# Mutating a nanobody against a LytTR-type domain

A phenylalanine on one of the target's helices sat where two nanobody loops met, with a tyrosine from one and a leucine from the other resting against it. The target was an HTH LytTR-type domain-containing protein from Runella, and the sequence used may represent just one domain. All the structures and binding outcomes here were computed, with no experimental measurements behind them.

Target sequence: MTPMILFTLTTFESGQYVDFEKVVCITGDGNYSFIHLVDGQKLLVSKCLEQLELRLPPSQFLRIHKRYLINLRFVESIFPKQIKLTDGKVYAVARRRWPSVHSYFKQNSRR

Starting nanobody: QVQLQESGGGLVQAGGSLRLSCTTSGRDGYILVLSWFRQAPGEEREFVGAIRTLVPTTYYADSVKGRFTISRDNAKNTFYLQMNSLKTEDTAVYYCAASDTGRRLTSEEYYQYWGQGTQVTVSS

This is the structural model for those sequences.
């Protein structure tokens, strides 16, 4: 039996508990965001992507676009300015963000 | 092209410890998973454990959980398999492997780059 470790549970809105290890990515549209779970469920929250980003560990979640915050745990493939996640979808990395995102991947995924 | 080289294999008595090293080199693409496999005589190659590079999360086969630990030194382009409480059943050729994909960690066909192997022999 695995002990419960509460650091993986978070609340995005009152009464909504989410295990952030099961979050593949978060997509934003203005004042709303969708939490994309590993099982294919999407949870709608009335918070912008920036607000949600502050509630998540920066060692696991990376902002790659004004509308995309990805969980690095679910990165499947890295292409120039694009990242494929285990959900099978390809997410664009914003042009102005690519140099810092690329540097992050270079430091952590290859030598 | 990524190249892998294992070292640290040898003869050790049961109950002992041994640390294997795998040095990575080359500059093509991104390595997302680094792993150890082993193959005992007459058996198929089996997964031992892996570490993800972006979020350093480790995974282990049930047969080695609690005894083996994977760690990584990015500055030296090296990752390690610390083997404690060794058993005669751990006798095998140990291979390090690397994948540019982040899924199917236990399936050897998802690893593109392989070392030559290092022999670990555990005597009773």
């Amino acid at each position: 039996m695995t002990p419960m470790i509460l650091f993986t549970l978070t609340t995005f809105e009152s009464g909504q508990y989410v295990d952030f290890e099961k979050v593949v990515c978060i997509t934003g549209d203005g004042n709303y965001s969708f939490i994309h779970l590993v099982d294919g469920q999407k949870l709608l929250v009335s918070k912008c992507l920036e607000q949600l980003e502050l509630r998540l560990p920066p060692s696991q979640f990376l902002r790659i676009h004004k509308r995309y915050l990805i969980n690095l745990r679910f990165v499947e493939s890295i292409f120039p300015k694009q990242i494929k996640l285990t959900d099978g979808k390809v997410y664009a990395v914003a042009r102005r963000r690519w140099p810092s995102v690329h540097s992050y991947f270079k430091q952590n995924s290859r030598r | 092209q990524v190249q892998l080289q294992e070292s640290g294999g040898g003869l050790v008595q049961a109950g002992g410890s041994l640390r294997l090293s795998c040095t990575t080199s080359g500059r093509d693409g991104y390595i997302l998973v680094l792993s150890w496999f082993r193959q005992a005589p007459g058996e198929e190659r089996e997964f031992v454990g892996a570490i993800r590079t972006l979020v350093p999360t480790t995974y282990y086969a049930d047969s080695v959980k609690g005894r083996f630990t994977i760690s990584r030194d990015n500055a030296k382009n090296t990752f390690y398999l610390q083997m404690n409480s060794l058993k005669t059943e751990d006798t095998a050729v140990y291979y390090c492997a690397a994948s540019d994909t982040g899924r199917r960690l236990t399936s050897e066909e998802y690893y593109q780059y392989w070392g030559q192997g290092t022999q670990v022999t555990v005597s009773s």

Residues are numbered sequentially along each chain, without an antibody numbering scheme. The phenylalanine was target Phe105. Binder Tyr30, in CDR1, lay against it and target Ile78, His102, Lys106 and Ser109, while binder Leu54 reached it from CDR2. The third binding loop, CDR3, met a target strand at Glu76.

A script made each mutant from the best design so far, called the parent sequence.

## I31T

Computed against the parent sequence, I31T was flat for binding. Binder Ile31, in CDR1, had shared a backbone hydrogen bond with target Ser109. Threonine only grazed that serine, and binder Tyr30 also stopped packing against it. These contacts therefore seemed dispensable, and the starting design remained the parent.

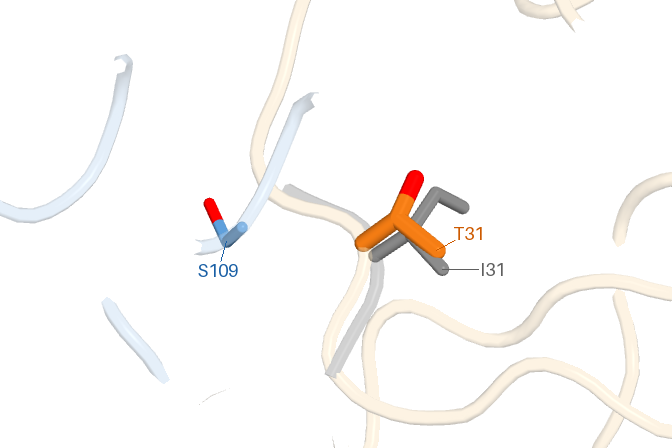
I31T beside target Ser109, with the old side chain in gray, the new one in orange and the target in blue. The close-ups each come from a single predicted structure, whose polar contacts are dashed; the text goes by what most predictions agree on, which may be fewer bonds.

## Y30F, L32I and T101D

The model said that Y30F, L32I and T101D together weakened the interface. In the parent, binder Tyr30 hydrogen-bonded to target His102, binder Leu32 leaned on target Ile78, and Thr101 in CDR3 brushed target Glu76 and Ser77. The mutant could not be placed reliably and was dropped. Losing the tyrosine hydroxyl, moving the leucine's branch point or putting an acid near Glu76 could each have contributed.

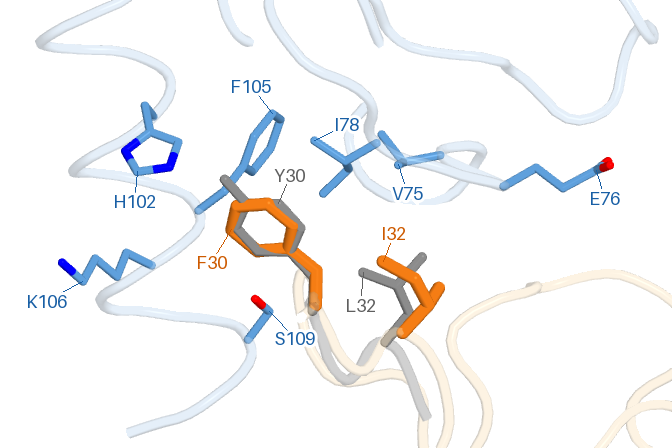
Y30F and L32I, with target residues including Ile78, His102 and Phe105.

## G102A

G102A versus the parent sequence: far stronger, by prediction. This CDR3 position made a backbone hydrogen bond to target Glu76 both before and after. The contacts did not explain the gain, since binder Arg103 lost its salt bridge to Glu76 and binder Tyr30 lost its packing against target Ser109. Alanine allows fewer backbone shapes than glycine, so it may have steadied the loop against the strand. G102A was carried forward.

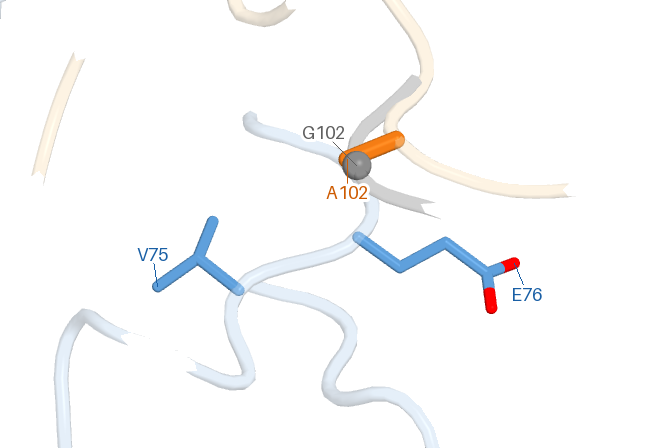
G102A beside target Val75 and Glu76.

## R52Q, D100K and A102Y

With R52Q, D100K and A102Y, the nanobody was expected to bind as before. In CDR2, Gln52 hydrogen-bonded to the backbone of target Leu72 and Arg73, where arginine had made only glancing contact. In CDR3, Lys100 stayed peripheral, while Tyr102 kept the backbone bond and added packing against target Val75, Glu76 and Thr86. However, binder Leu32 came away from target Ile78, perhaps offsetting those additions. The parent was retained.

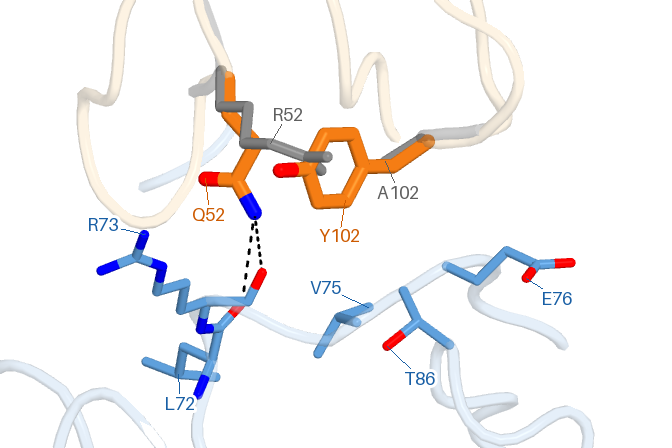
A102Y and R52Q with target Leu72, Arg73, Val75, Glu76 and Thr86.

## R27Y

The computed effect of R27Y on binding was neutral. Arg27, in CDR1, had skimmed target Arg111, and tyrosine skimmed the neighbouring Arg110 instead. Removing a positive charge near these arginines brought no evident benefit, probably because the contact was so slight. The mutation was not kept.

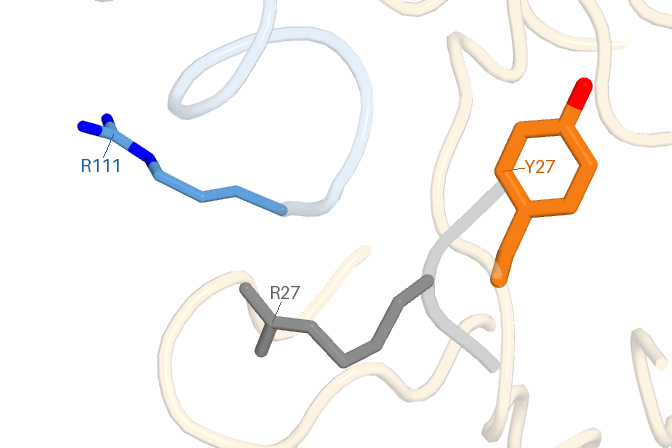
R27Y near target Arg111.

## I31S, T57Y and R103K

According to the model, I31S, T57Y and R103K greatly weakened the interface. Binder Ile31 had lightly touched target Ser109 and Arg111, and Thr57 in CDR2 had just reached target Arg73. Binder Arg103 had lain against target Glu76, close to the like charge of Lys84. No dependable arrangement emerged for the mutant, so the loss could not be traced to any one change. All three were discarded.

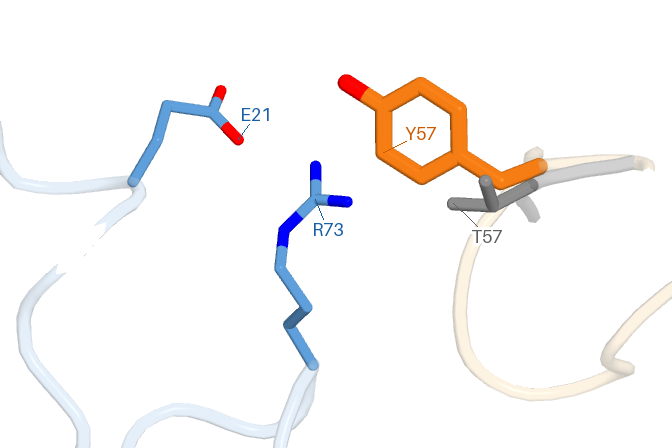
T57Y laid onto the earlier design's pose, with target Glu21 and Arg73.

## L32G and V55A

Against the parent sequence, L32G with V55A was predicted to be far weaker. Binder Leu32 had covered target Ile78, and Val55 in CDR2 had nestled against target Gln60, Leu72 and Arg73. Both mutations removed nonpolar bulk, which plausibly explained why the mutant found no convincing position on the target. Their separate costs remained unknown, and the parent stood.

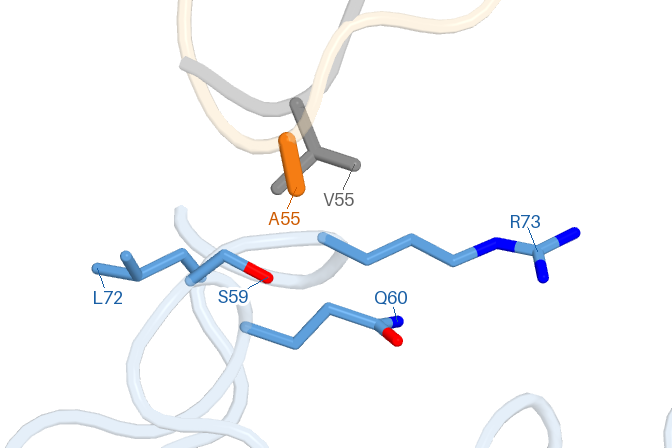
V55A with target Ser59, Gln60, Leu72 and Arg73.

## I31D

Carrying I31D, the nanobody was expected to bind much less readily. Binder Ile31 had only brushed target Ser109 and Arg111, yet with aspartate the complex became too uncertain to interpret. Threonine had been tolerated earlier, so isoleucine itself seemed unnecessary. Perhaps the loop needed the branched shape those two share, or a partly buried charge was too costly. The mutant was set aside.

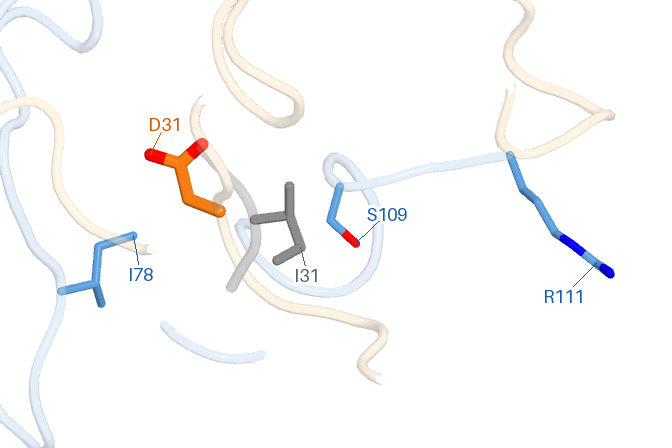
I31D with target Ile78, Ser109 and Arg111.

## R27W

R27W was computed to be level with the parent sequence. In CDR1, tryptophan packed against target Arg111, which the original arginine had scarcely reached. Aromatic rings often pair well with arginine, but this contact with the target's last residue may have been too exposed or mobile to matter. The binder kept Arg27.

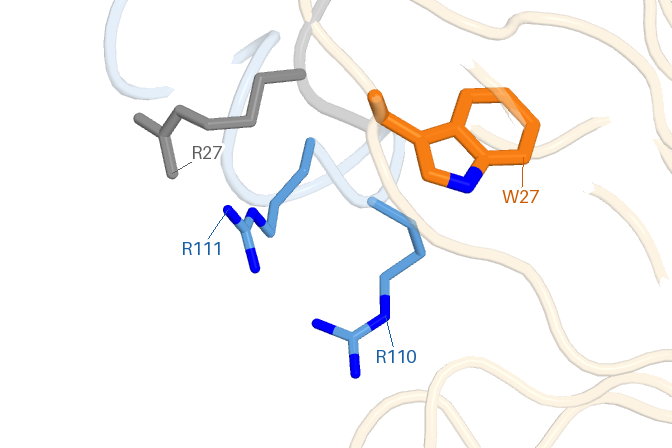
R27W beside target Arg110 and Arg111.

## R27K and D100N

The model said that R27K and D100N left the interface intact. Binder Lys27 traded a faint contact with target Arg111 for faint ones with Lys106 and Arg110, and binder Gly26 gained a backbone hydrogen bond to that Arg110. In CDR3, Asn100 hardly met target Glu76, much like the aspartate before it. Both positions looked peripheral, and neither mutation was adopted.

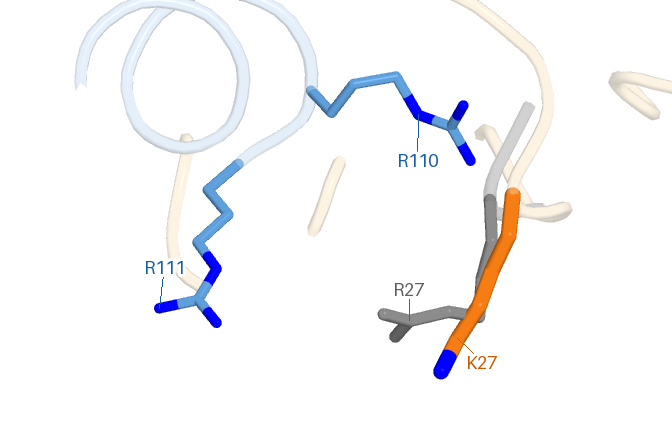
R27K beside target Arg110 and Arg111.

## R52K, T57I and T101R

R52K, T57I and T101R versus the parent sequence: stronger in the prediction. All three binder positions had previously made only marginal contact. Now Lys52 hydrogen-bonded to the backbone of target Arg73, and Ile57 packed against the same residue, whose long carbon stem can suit a nonpolar partner. Binder Arg101 sat near the like charge of target Lys84. The CDR2 contacts offered a plausible explanation, although neither was tested alone. All three mutations entered the parent.

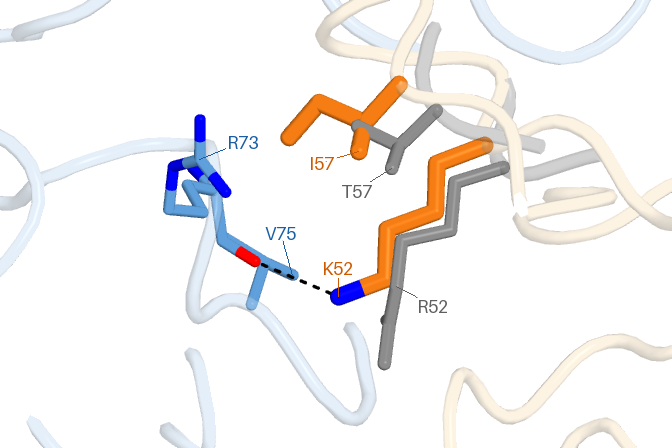
R52K and T57I with target Arg73 and Val75.

## Y30L and A102W

Given Y30L and A102W, the nanobody was predicted to bind far less readily. Binder Leu30 still met target Ile78, Phe105 and Lys106 and picked up Ser109, but lost both packing and hydrogen bonding to target His102. Binder Trp102 simply kept alanine's backbone bond to target Glu76. The missing aromatic ring at position 30 was a reasonable suspect, though tryptophan's bulk in CDR3 could also have hurt. The pair was rejected.

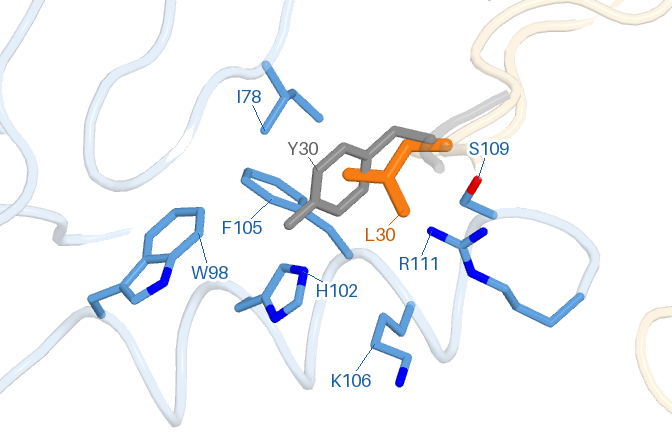
Y30L among target residues including Ile78, His102, Phe105 and Lys106.

## Y30W

Computed against the parent sequence, Y30W made little difference to binding. Like tyrosine, binder Trp30 packed against target Ile78, His102, Phe105 and Lys106, but it lacked the hydrogen bond to the histidine. Either that bond mattered little or the broader ring compensated for it. The parent kept Tyr30.

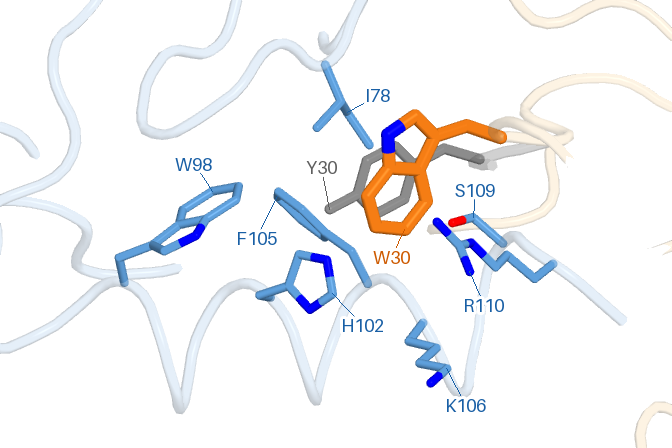
Y30W among target residues including Ile78, His102, Phe105 and Lys106.

## Y30W and R101T

In the model, Y30W with R101T strengthened the interface. Binder Trp30 again kept tyrosine's packing without its hydrogen bond. Restoring Thr101 in CDR3 removed a positive charge near target Lys84 and left light contact with target Glu76 and Ser77. Because Y30W alone had been neutral, the gain pointed to R101T, at least alongside Trp30, probably through reduced repulsion. Both mutations were carried forward.

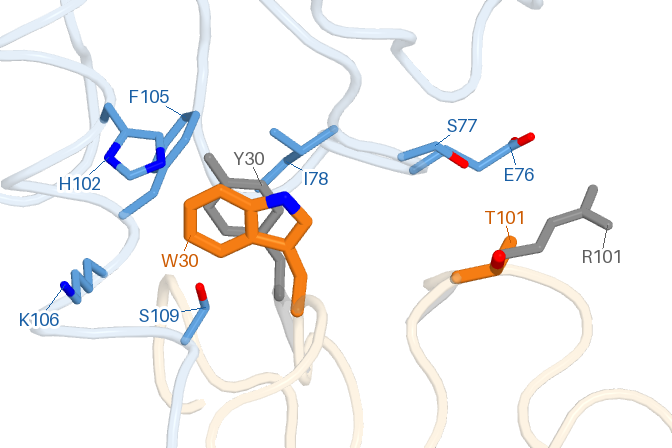
Y30W and R101T, with target residues including Glu76, Ser77, His102 and Phe105.

## V33A

Compared with the parent sequence, V33A was modelled as weaker. Neither valine nor alanine at this CDR1 position touched the target consistently, so the contacts offered no explanation. Valine may have supported the loop from within the nanobody, and it was retained.

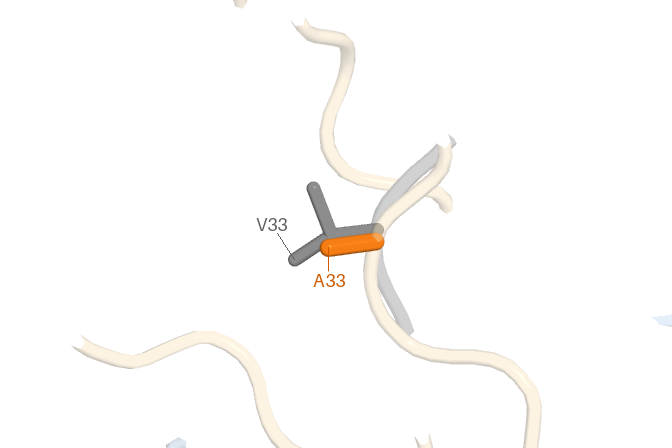
V33A, with no target residue close enough to be drawn.

## T53G, I57H and R103T

With T53G, I57H and R103T, the nanobody was expected to bind much less readily. In CDR2, Thr53 had grazed target Asn108 and Ser109, and Ile57 had rested on target Arg73. Binder Arg103 had packed against target Glu76. The mutant gave no trustworthy complex and was dropped. A looser CDR2 or the loss of either packing contact could have been responsible.

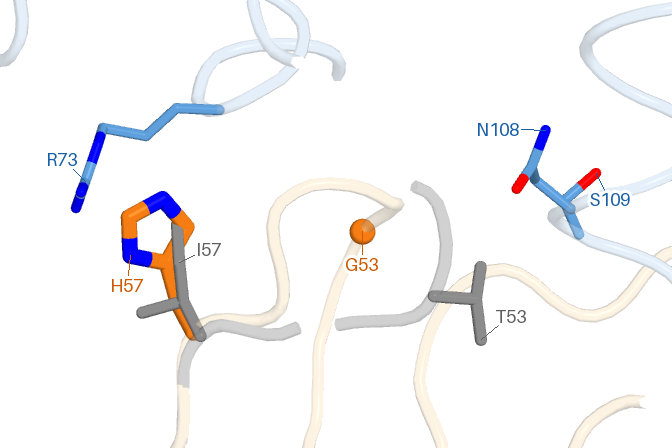
T53G and I57H laid onto the earlier design's pose, with target Arg73, Asn108 and Ser109.

## The resulting design

The best design overall carried Y30W, R52K, T57I and G102A. Its predicted binding was far better than that of the starting nanobody, with moderate confidence in the modelled interface.

Final sequence: QVQLQESGGGLVQAGGSLRLSCTTSGRDGWILVLSWFRQAPGEEREFVGAIKTLVPITYYADSVKGRFTISRDNAKNTFYLQMNSLKTEDTAVYYCAASDTARRLTSEEYYQYWGQGTQVTVSS

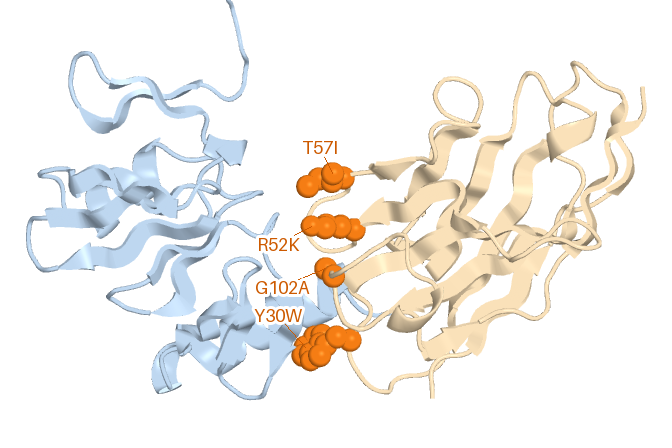
The whole final complex, with the target in pale blue, the binder in pale orange and side chains that differ from the start as orange spheres.

## What this target wants from a binder

The predictions favored a large aromatic side chain, tyrosine or tryptophan, at binder position 30, against target Ile78, His102, Phe105 and Lys106. Nonpolar binder residues extended that surface: Leu32 on target Ile78, Leu54 on target Val75 and Phe105, and Val55 on target Leu72. Leu54 was never mutated, so its role rested on the modelled structure alone. Around target Arg73, the favored design combined a hydrogen-bond donor, binder Lys52, with a nonpolar partner, binder Ile57.

In CDR3, the clearest predicted gain came from alanine in place of glycine at position 102, where the backbone paired with target Glu76. Binder Arg103 packed alongside it, and neutral threonine was preferred to arginine at binder position 101, near target Lys84.

The predictions argued against aspartate at binder position 31, against trimming binder Val33, and against shrinking binder Leu32 and Val55 together. Binder positions 27 and 100 accepted varied side chains without benefit, and extra contacts at the edge of the site did not by themselves improve predicted binding.